# Antibody Fv variants against a cysteine methyltransferase

The target was a cysteine methyltransferase from Actinomycetota.

Target sequence: MTSVDVVDRIPPGRVMACGDIAEWLGAGGPRQVGTALARYGGAVAWWRVVRSDGGFLAGHEREALANYREEGTPLRPDGGRIDMARARWWPPEDSTAE

Starting Fv, with VH and VL each numbered sequentially: VH: QVQLKESGPGLVAPSQSLSITCTVSGFSLTSAFVHWVRQPPGKGLEWLGVIADDGETIYNSALMSRVSISKDNSKSQVFLKMKSLQTDDTAMYYCARPSDRRSPPADNIGYWGQGTSVTVSS VL: QAVVTQESALTTSPGETVTLTCRSSTGIKEKRHVVNWVQEKPDHLFTGLIGGTSDRVPGVPARFSGSLIGDKAALTITGAQTEDEAIYFCALVIDDDTVFGGGTKLTVL

Here is the predicted structure of the unmutated complex.
Amino acid sequence: MTSVDVVDRIPPGRVMACGDIAEWLGAGGPRQVGTALARYGGAVAWWRVVRSDGGFLAGHEREALANYREEGTPLRPDGGRIDMARARWWPPEDSTAE
Amino acid sequence: QVQLKESGPGLVAPSQSLSITCTVSGFSLTSAFVHWVRQPPGKGLEWLGVIADDGETIYNSALMSRVSISKDNSKSQVFLKMKSLQTDDTAMYYCARPSDRRSPPADNIGYWGQGTSVTVSS
Amino acid sequence: QAVVTQESALTTSPGETVTLTCRSSTGIKEKRHVVNWVQEKPDHLFTGLIGGTSDRVPGVPARFSGSLIGDKAALTITGAQTEDEAIYFCALVIDDDTVFGGGTKLTVL
């Protein structure tokens, strides 16, 4: 199970922080997850991975916002961050068996 | 103009350590990933690892116990170190970086240095 | 345990279209894998051609294109030229590693 496998499972309209992914995998840290995912670029749903405070991927805010609008991802009132209380997602426990 | 140039020791005795420096120009190491790749004589390519713009590294899982990549952003230098060299570590060694892309860049190996030859021989 | 396989050699003629393939033992999927293509010319002159599976590196001639065909990656040279005689490697980003294929020697006669 890798960072890409976890990101592939995030539903539209939901997000995880890099630290959430690292914690679920039980290995590495948020920076290592971010570096691994950066190698895939547009091959993965990169906008569904955000900072723990809901911050978007730097330098790609316009593209991220377009995907959030399309997917109905909850944003904070200022429109500059994800509403993590509503959008944060965690993989179901029984999925780790496979 | 993006350029990468490797500089290494040429000849190394078995069991010793290797240090290779990649000197870059035309870009900042704070905004680019740098890969290390080698090619043994008459053989294909082997990826050694990558260092990200923020200094985080990922290594080839088969070699990670022996490989270390670091950098000095202010000197525009990336360093490859390998320990416990054997004769099958003889190869051309290259640093390379992704090409620039608008959004968001997939990892690629777009721009290569000329390579430096390393021979491991007693 | 991904094994990346390419044709060992292909021959084409100037003006012809040739397709080089790259396959993984577990298949290559658009939403899971990234494929890079690299050209090696004599002596040890390496140039990236394609990144992100289909994105041409700046400065690479338009006759080079990357794609997925079924579960394989493909490098297509439309209208091959004599200077395209080279060794072509694919590189697959998988499981945090990059795995190179064995390379295809393209001869242009």

All structures and binding effects described here were computed, and none was measured.

## VH E56A + R102H

Given VH E56A + R102H, the variant was expected to bind better than the starting design. In CDR-H2, VH E56 had lain against target R31, Q32 and T35 and formed a salt bridge with R31. Alanine kept only the packing on R31. In CDR-H3, VH R102 had grazed target H60, whereas histidine made no lasting contact.

The lost contacts did not explain the gain, and neither change was tested alone. The pair was carried forward as the baseline.

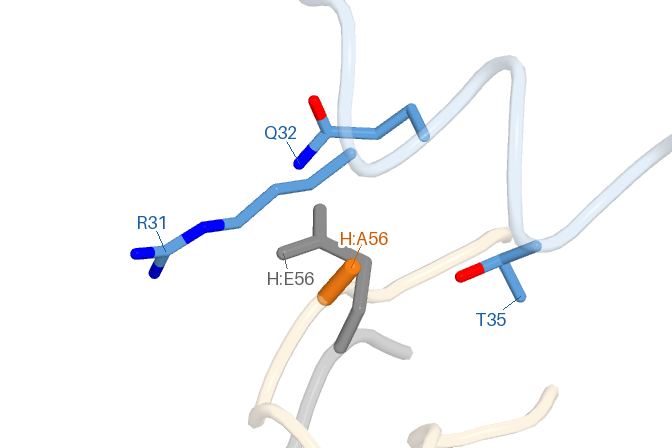
VH E56A beside target R31, Q32 and T35, with the old side chain in gray, the new one in orange and target residues in blue. Throughout, dashed lines are the polar contacts of just the one model drawn; the description keeps to bonds found in a majority of the models.

## VH H35F + D107F

With VH H35F + D107F, the complex was predicted to be far less stable than with the baseline. VH H35 in CDR-H1 had only brushed target R39. VH D107 in CDR-H3 had engaged that arginine closely, through packing, a salt bridge and a hydrogen bond between the backbones.

The variant could not be placed reliably on the target. Phenylalanine cannot form a salt bridge, so loss of the acid was a plausible cause, although the ring at VH 35 may also have contributed. The baseline was retained.

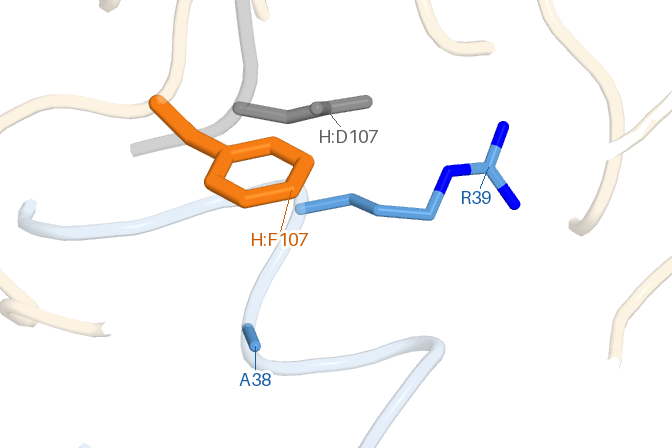
VH D107F with target A38 and R39.

## VL V93L

VL V93L moved predicted binding upward from the baseline. Both valine and leucine at this CDR-L3 position packed against target R39 and Y40, but the surrounding contacts shifted. VH F33 moved from target A38 to R39, and VH V50 also came to rest against R39. VL D96 gained a hydrogen bond to target Y40, while VL D95 lost its backbone hydrogen bond to that residue.

Leucine's longer reach may have filled the space beside the arginine and tyrosine more completely, helping both chains close around R39. The change joined the baseline.

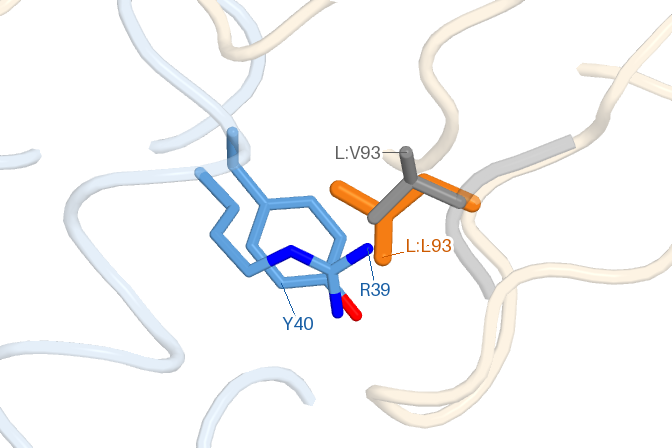
VL V93L with target R39 and Y40.

## VH P104G + VL L93F

Were VH P104G + VL L93F adopted, the target was expected to be held much more weakly. VH P104 in CDR-H3 had rested on target H60, and VL L93 on target R39 and Y40. No dependable binding geometry emerged for the variant.

Glycine removes proline's packing surface and loosens the backbone, while phenylalanine puts a broad, rigid ring in place of leucine. Either could have disrupted the interface, and neither change was kept.

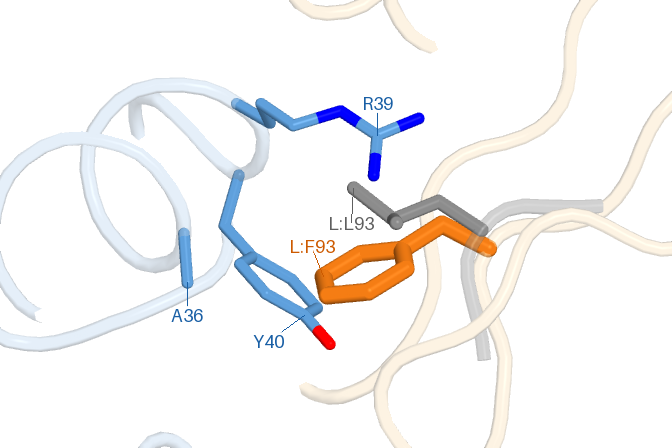
VL L93F, overlaid on the baseline pose, with target A36, R39 and Y40.

## VL L93R

VL L93R was predicted to be far worse for binding than the baseline. Leucine had provided nonpolar contact with target R39 and Y40, and with arginine the position of the Fv became uncertain. A long, positively charged side chain next to target R39 probably brought both repulsion and crowding. Leucine was retained.

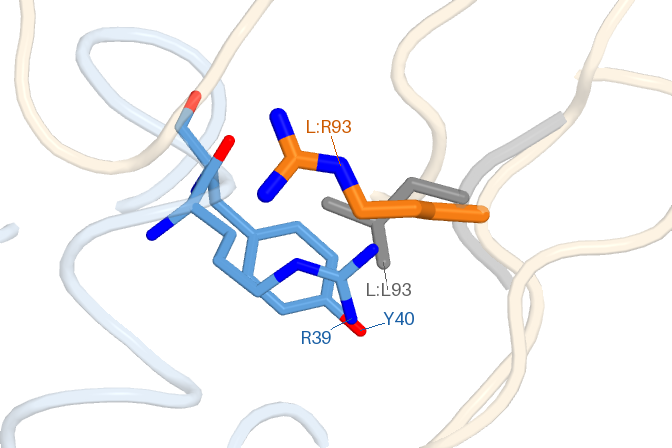
VL L93R, overlaid on the baseline pose, with target R39 and Y40.

## VH P105L

The computed effect of VH P105L on binding was unfavorable. This CDR-H3 proline had made only glancing contact with target A38 and G41, whereas leucine packed against target G41 and H60. VH A106 also gained a backbone hydrogen bond with target A38, and VH F33 gained packing on that residue.

However, VH D107 lost its salt bridge, packing and backbone hydrogen bond with target R39. The proline may have held the loop in a shape that presented the acid to R39, an interaction apparently worth more than the new contacts. The change was discarded.

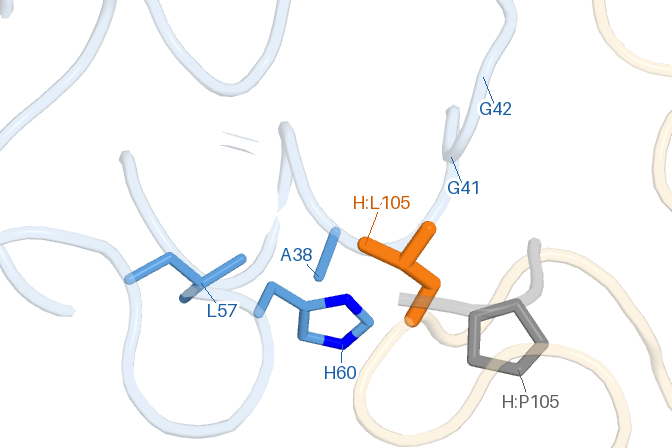
VH P105L with target A38, G41, G42, L57 and H60.

## VH I58L

Given VH I58L, the variant was expected to bind about as well as the baseline. Isoleucine at this CDR-H2 position had packed on target A36, and leucine extended the contact to Q32 and T35 in the same helix. Meanwhile, VH V50 lost its packing on target R39. The gain and loss may have offset each other, and isoleucine was kept.

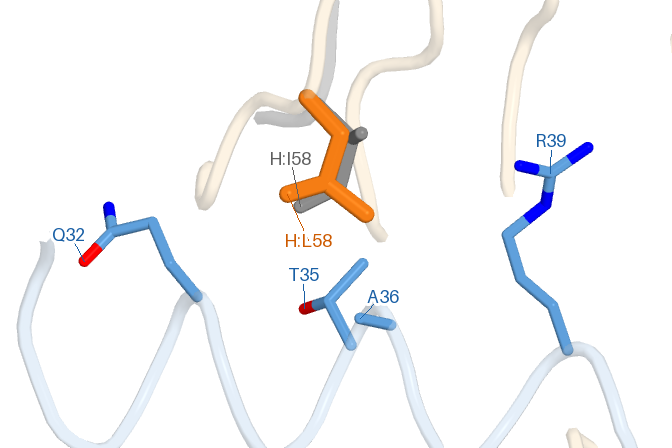
VH I58L with target Q32, T35, A36 and R39.

## VL V34E + L93F

With VL V34E + L93F, the modelled complex was much less stable. VL V34 in CDR-L1 had packed on target Y40, and VL L93 on both R39 and Y40. The variant had no well-defined position on the target.

The changes altered two nonpolar neighbors of the tyrosine, giving one a charge and the other more bulk. L93F had now appeared in two poorly predicted variants, but never alone, so its share remained unresolved. The baseline was unchanged.

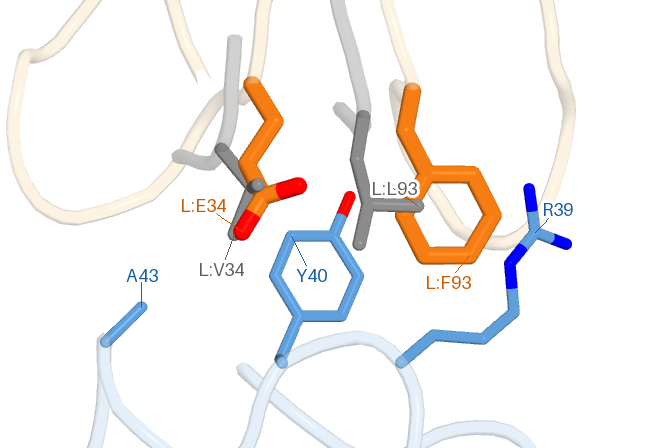
VL V34E + L93F with target R39, Y40 and A43.

## VH I58W + VL T98W

VH I58W + VL T98W sent predicted binding sharply downward. VH I58 had lain against target A36, and VL T98 in CDR-L3 had formed a hydrogen bond with target R39. No trustworthy arrangement of the complex was obtained.

Tryptophan may have been too large at either site, and at VL 98 it also removed the threonine hydroxyl. The two effects could not be separated, and both changes were dropped.

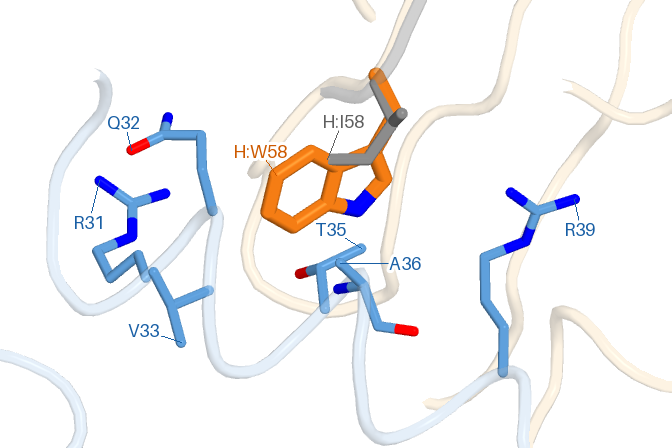
VH I58W, overlaid on the baseline pose, with target R31, Q32, V33, T35, A36 and R39.

## VL I94T

Were VL I94T adopted, the predicted hold on the target would be far weaker. VL I94 in CDR-L3 had made only marginal contact with target Y40, yet the threonine variant could not be positioned with confidence.

So light a contact did not account for the loss. Isoleucine may have supported the shape of the loop in a way that the smaller, polar threonine could not. It remained in the baseline.

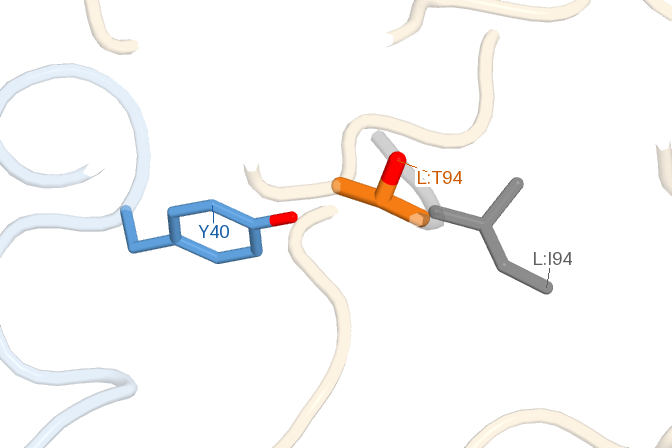
VL I94T, overlaid on the baseline pose, with target Y40.

## VL D96T

VL D96T was computed to bind worse than the baseline. The CDR-L3 aspartate had packed on target A36 and formed hydrogen bonds with Y40 and the backbone of S3. Its own backbone had bonded to target R39 and Y40. Threonine preserved only the backbone bond to R39.

Elsewhere, VH F33 gained packing on target A38, VH S103 gained a hydrogen bond to target E63, and VL R32 shifted its packing from target V4 to D8. VL D95 also moved away from the like-charged target D5. These adjustments apparently did not make up for the aspartate's hydrogen bonds, and the change was not kept.

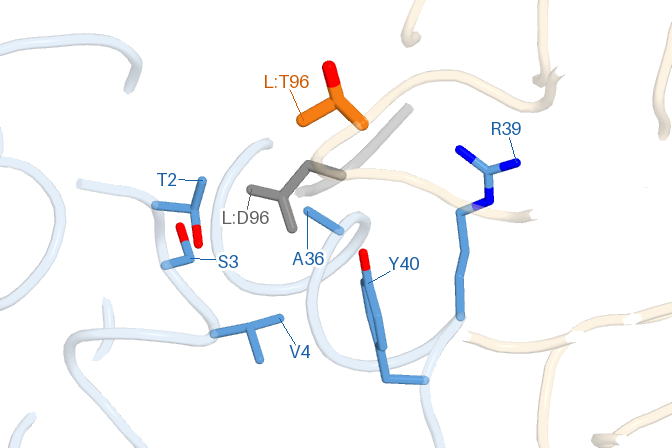
VL D96T with target T2, S3, V4, A36, R39 and Y40.

## VH D107E

The predicted effect of VH D107E on binding was favorable. Glutamate preserved the aspartate's salt bridge, packing and backbone hydrogen bond with target R39, while VH F33 lost its packing on that residue.

No new contact explained the gain. The extra methylene may have let the carboxylate meet the arginine with less strain. The change was added to the baseline.

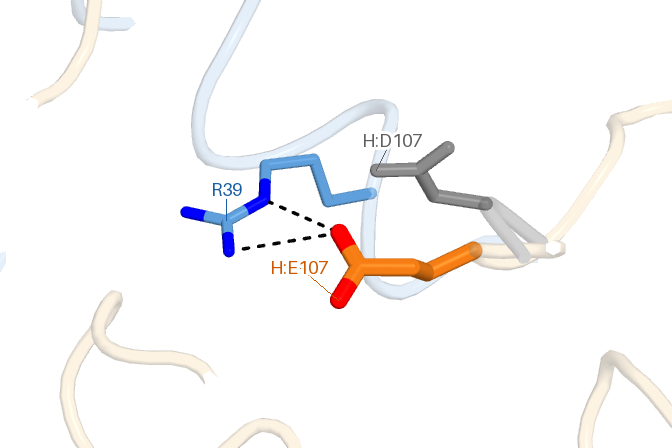
VH D107E with target R39.

## VH S103N

Given VH S103N, the variant was expected to roughly match the baseline in binding. Serine and asparagine at this CDR-H3 position both formed a hydrogen bond with target H60, suggesting that either small polar side chain could serve. Serine was retained.

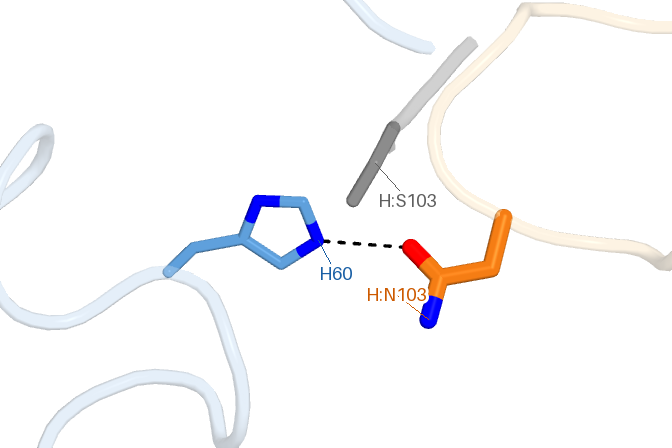
VH S103N with target H60, with the baseline Fv overlaid on the variant's pose.

## VL L93I

With VL L93I, the complex was predicted to be far less stable. Isoleucine still packed on target R39 and Y40, but VH W47 and V50 both lost their packing on R39, and VL R32 lost its packing on target V4. VH F33 gained contact with target R39, and VL D96 with target A36.

Because the two residues are isomers, the difference pointed to shape. Isoleucine branches next to the backbone, as the original valine did, but its additional carbon may have disturbed the packing around R39. The contacts only partly explained the size of the loss. Leucine was kept.

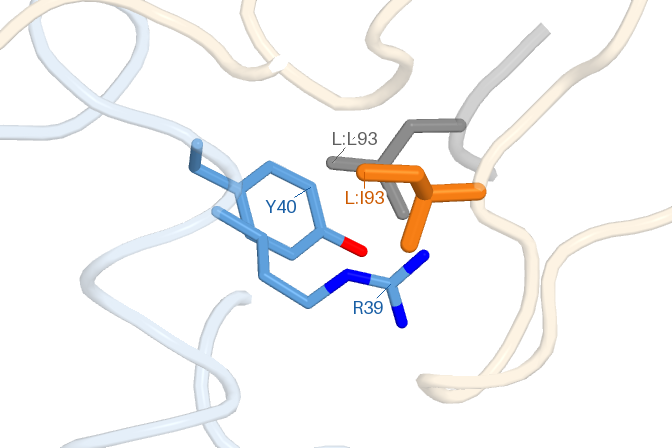
VL L93I with target R39 and Y40.

## VL L93K

VL L93K lowered predicted binding steeply. Leucine's packing on target R39 and Y40 gave way to a complex with no reliable geometry. As with arginine, the likely difficulty was a positive charge in a nonpolar position beside target R39. The baseline stood.

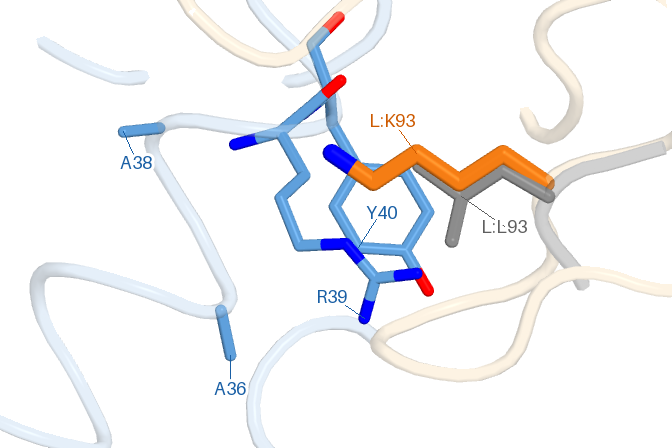
VL L93K, overlaid on the baseline pose, with target A36, A38, R39 and Y40.

## VL E30A

Were VL E30A adopted, the target was expected to be held about as tightly as before. Glutamate and alanine at this CDR-L1 position both merely skimmed target A43, and VH P104 lost its packing on target W46 in the variant. The glutamate appeared to contribute little from the edge of the interface. The change was not carried forward.

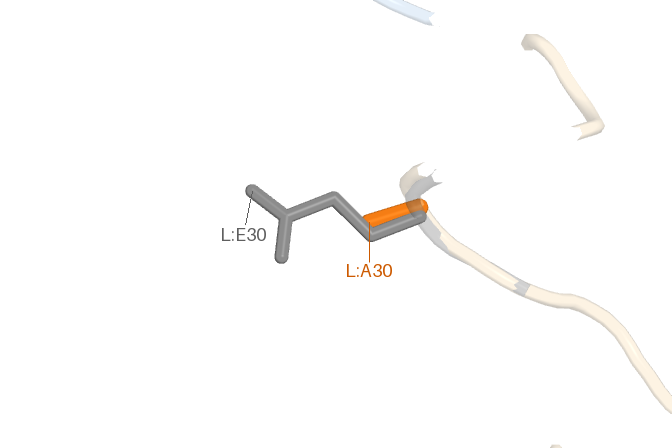
VL E30A, with no target residue near enough to be drawn.

## Final design

The best design carried VH E56A + R102H + D107E and VL V93L. It was predicted to bind far better than the starting Fv, with a confidently modelled interface.

Final sequence: VH: QVQLKESGPGLVAPSQSLSITCTVSGFSLTSAFVHWVRQPPGKGLEWLGVIADDGATIYNSALMSRVSISKDNSKSQVFLKMKSLQTDDTAMYYCARPSDRHSPPAENIGYWGQGTSVTVSS VL: QAVVTQESALTTSPGETVTLTCRSSTGIKEKRHVVNWVQEKPDHLFTGLIGGTSDRVPGVPARFSGSLIGDKAALTITGAQTEDEAIYFCALLIDDDTVFGGGTKLTVL

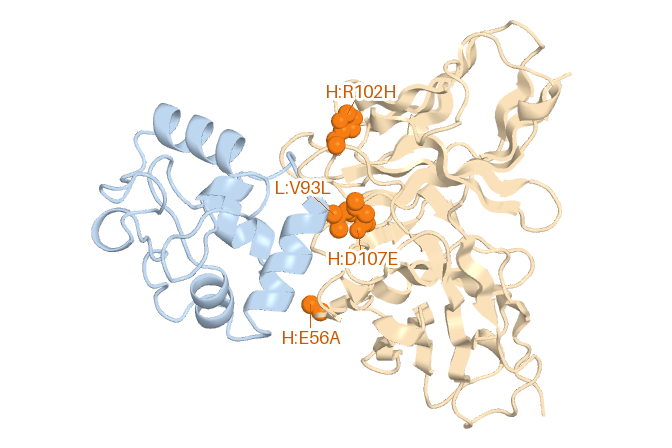
The final complex, with the target in pale blue, the Fv in pale orange and side chains that differ from the start as orange spheres.

## What the predictions favored

The modelled interface centered on target R39 and Y40. Around R39, the predictions favored an acid at VH 107, preferably glutamate, together with packing from VH W47 and V50 and a hydrogen bond from VL T98. Leucine was the preferred residue at VL 93, spanning R39 and Y40, while VL V34 packed on the tyrosine and VL D96 supplied hydrogen bonds.

Further out, VH D54 paired with target R31, and VL R32 with target D5 and D8. Isoleucine or leucine suited VH 58 against the target helix, and serine or asparagine suited VH 103 beside target H60. The acids at VH 56 and VL 30 appeared dispensable.

The predictions disfavored positive charge or isoleucine at VL 93, threonine at VL 94 or 96, and leucine in place of VH P105. Every variant that introduced a large aromatic residue near target R39 also fared poorly, although each carried a second change. Overall, they favored closely fitting, modest changes that preserved the contacts with R39 and Y40 and the loop residues that appeared to support them.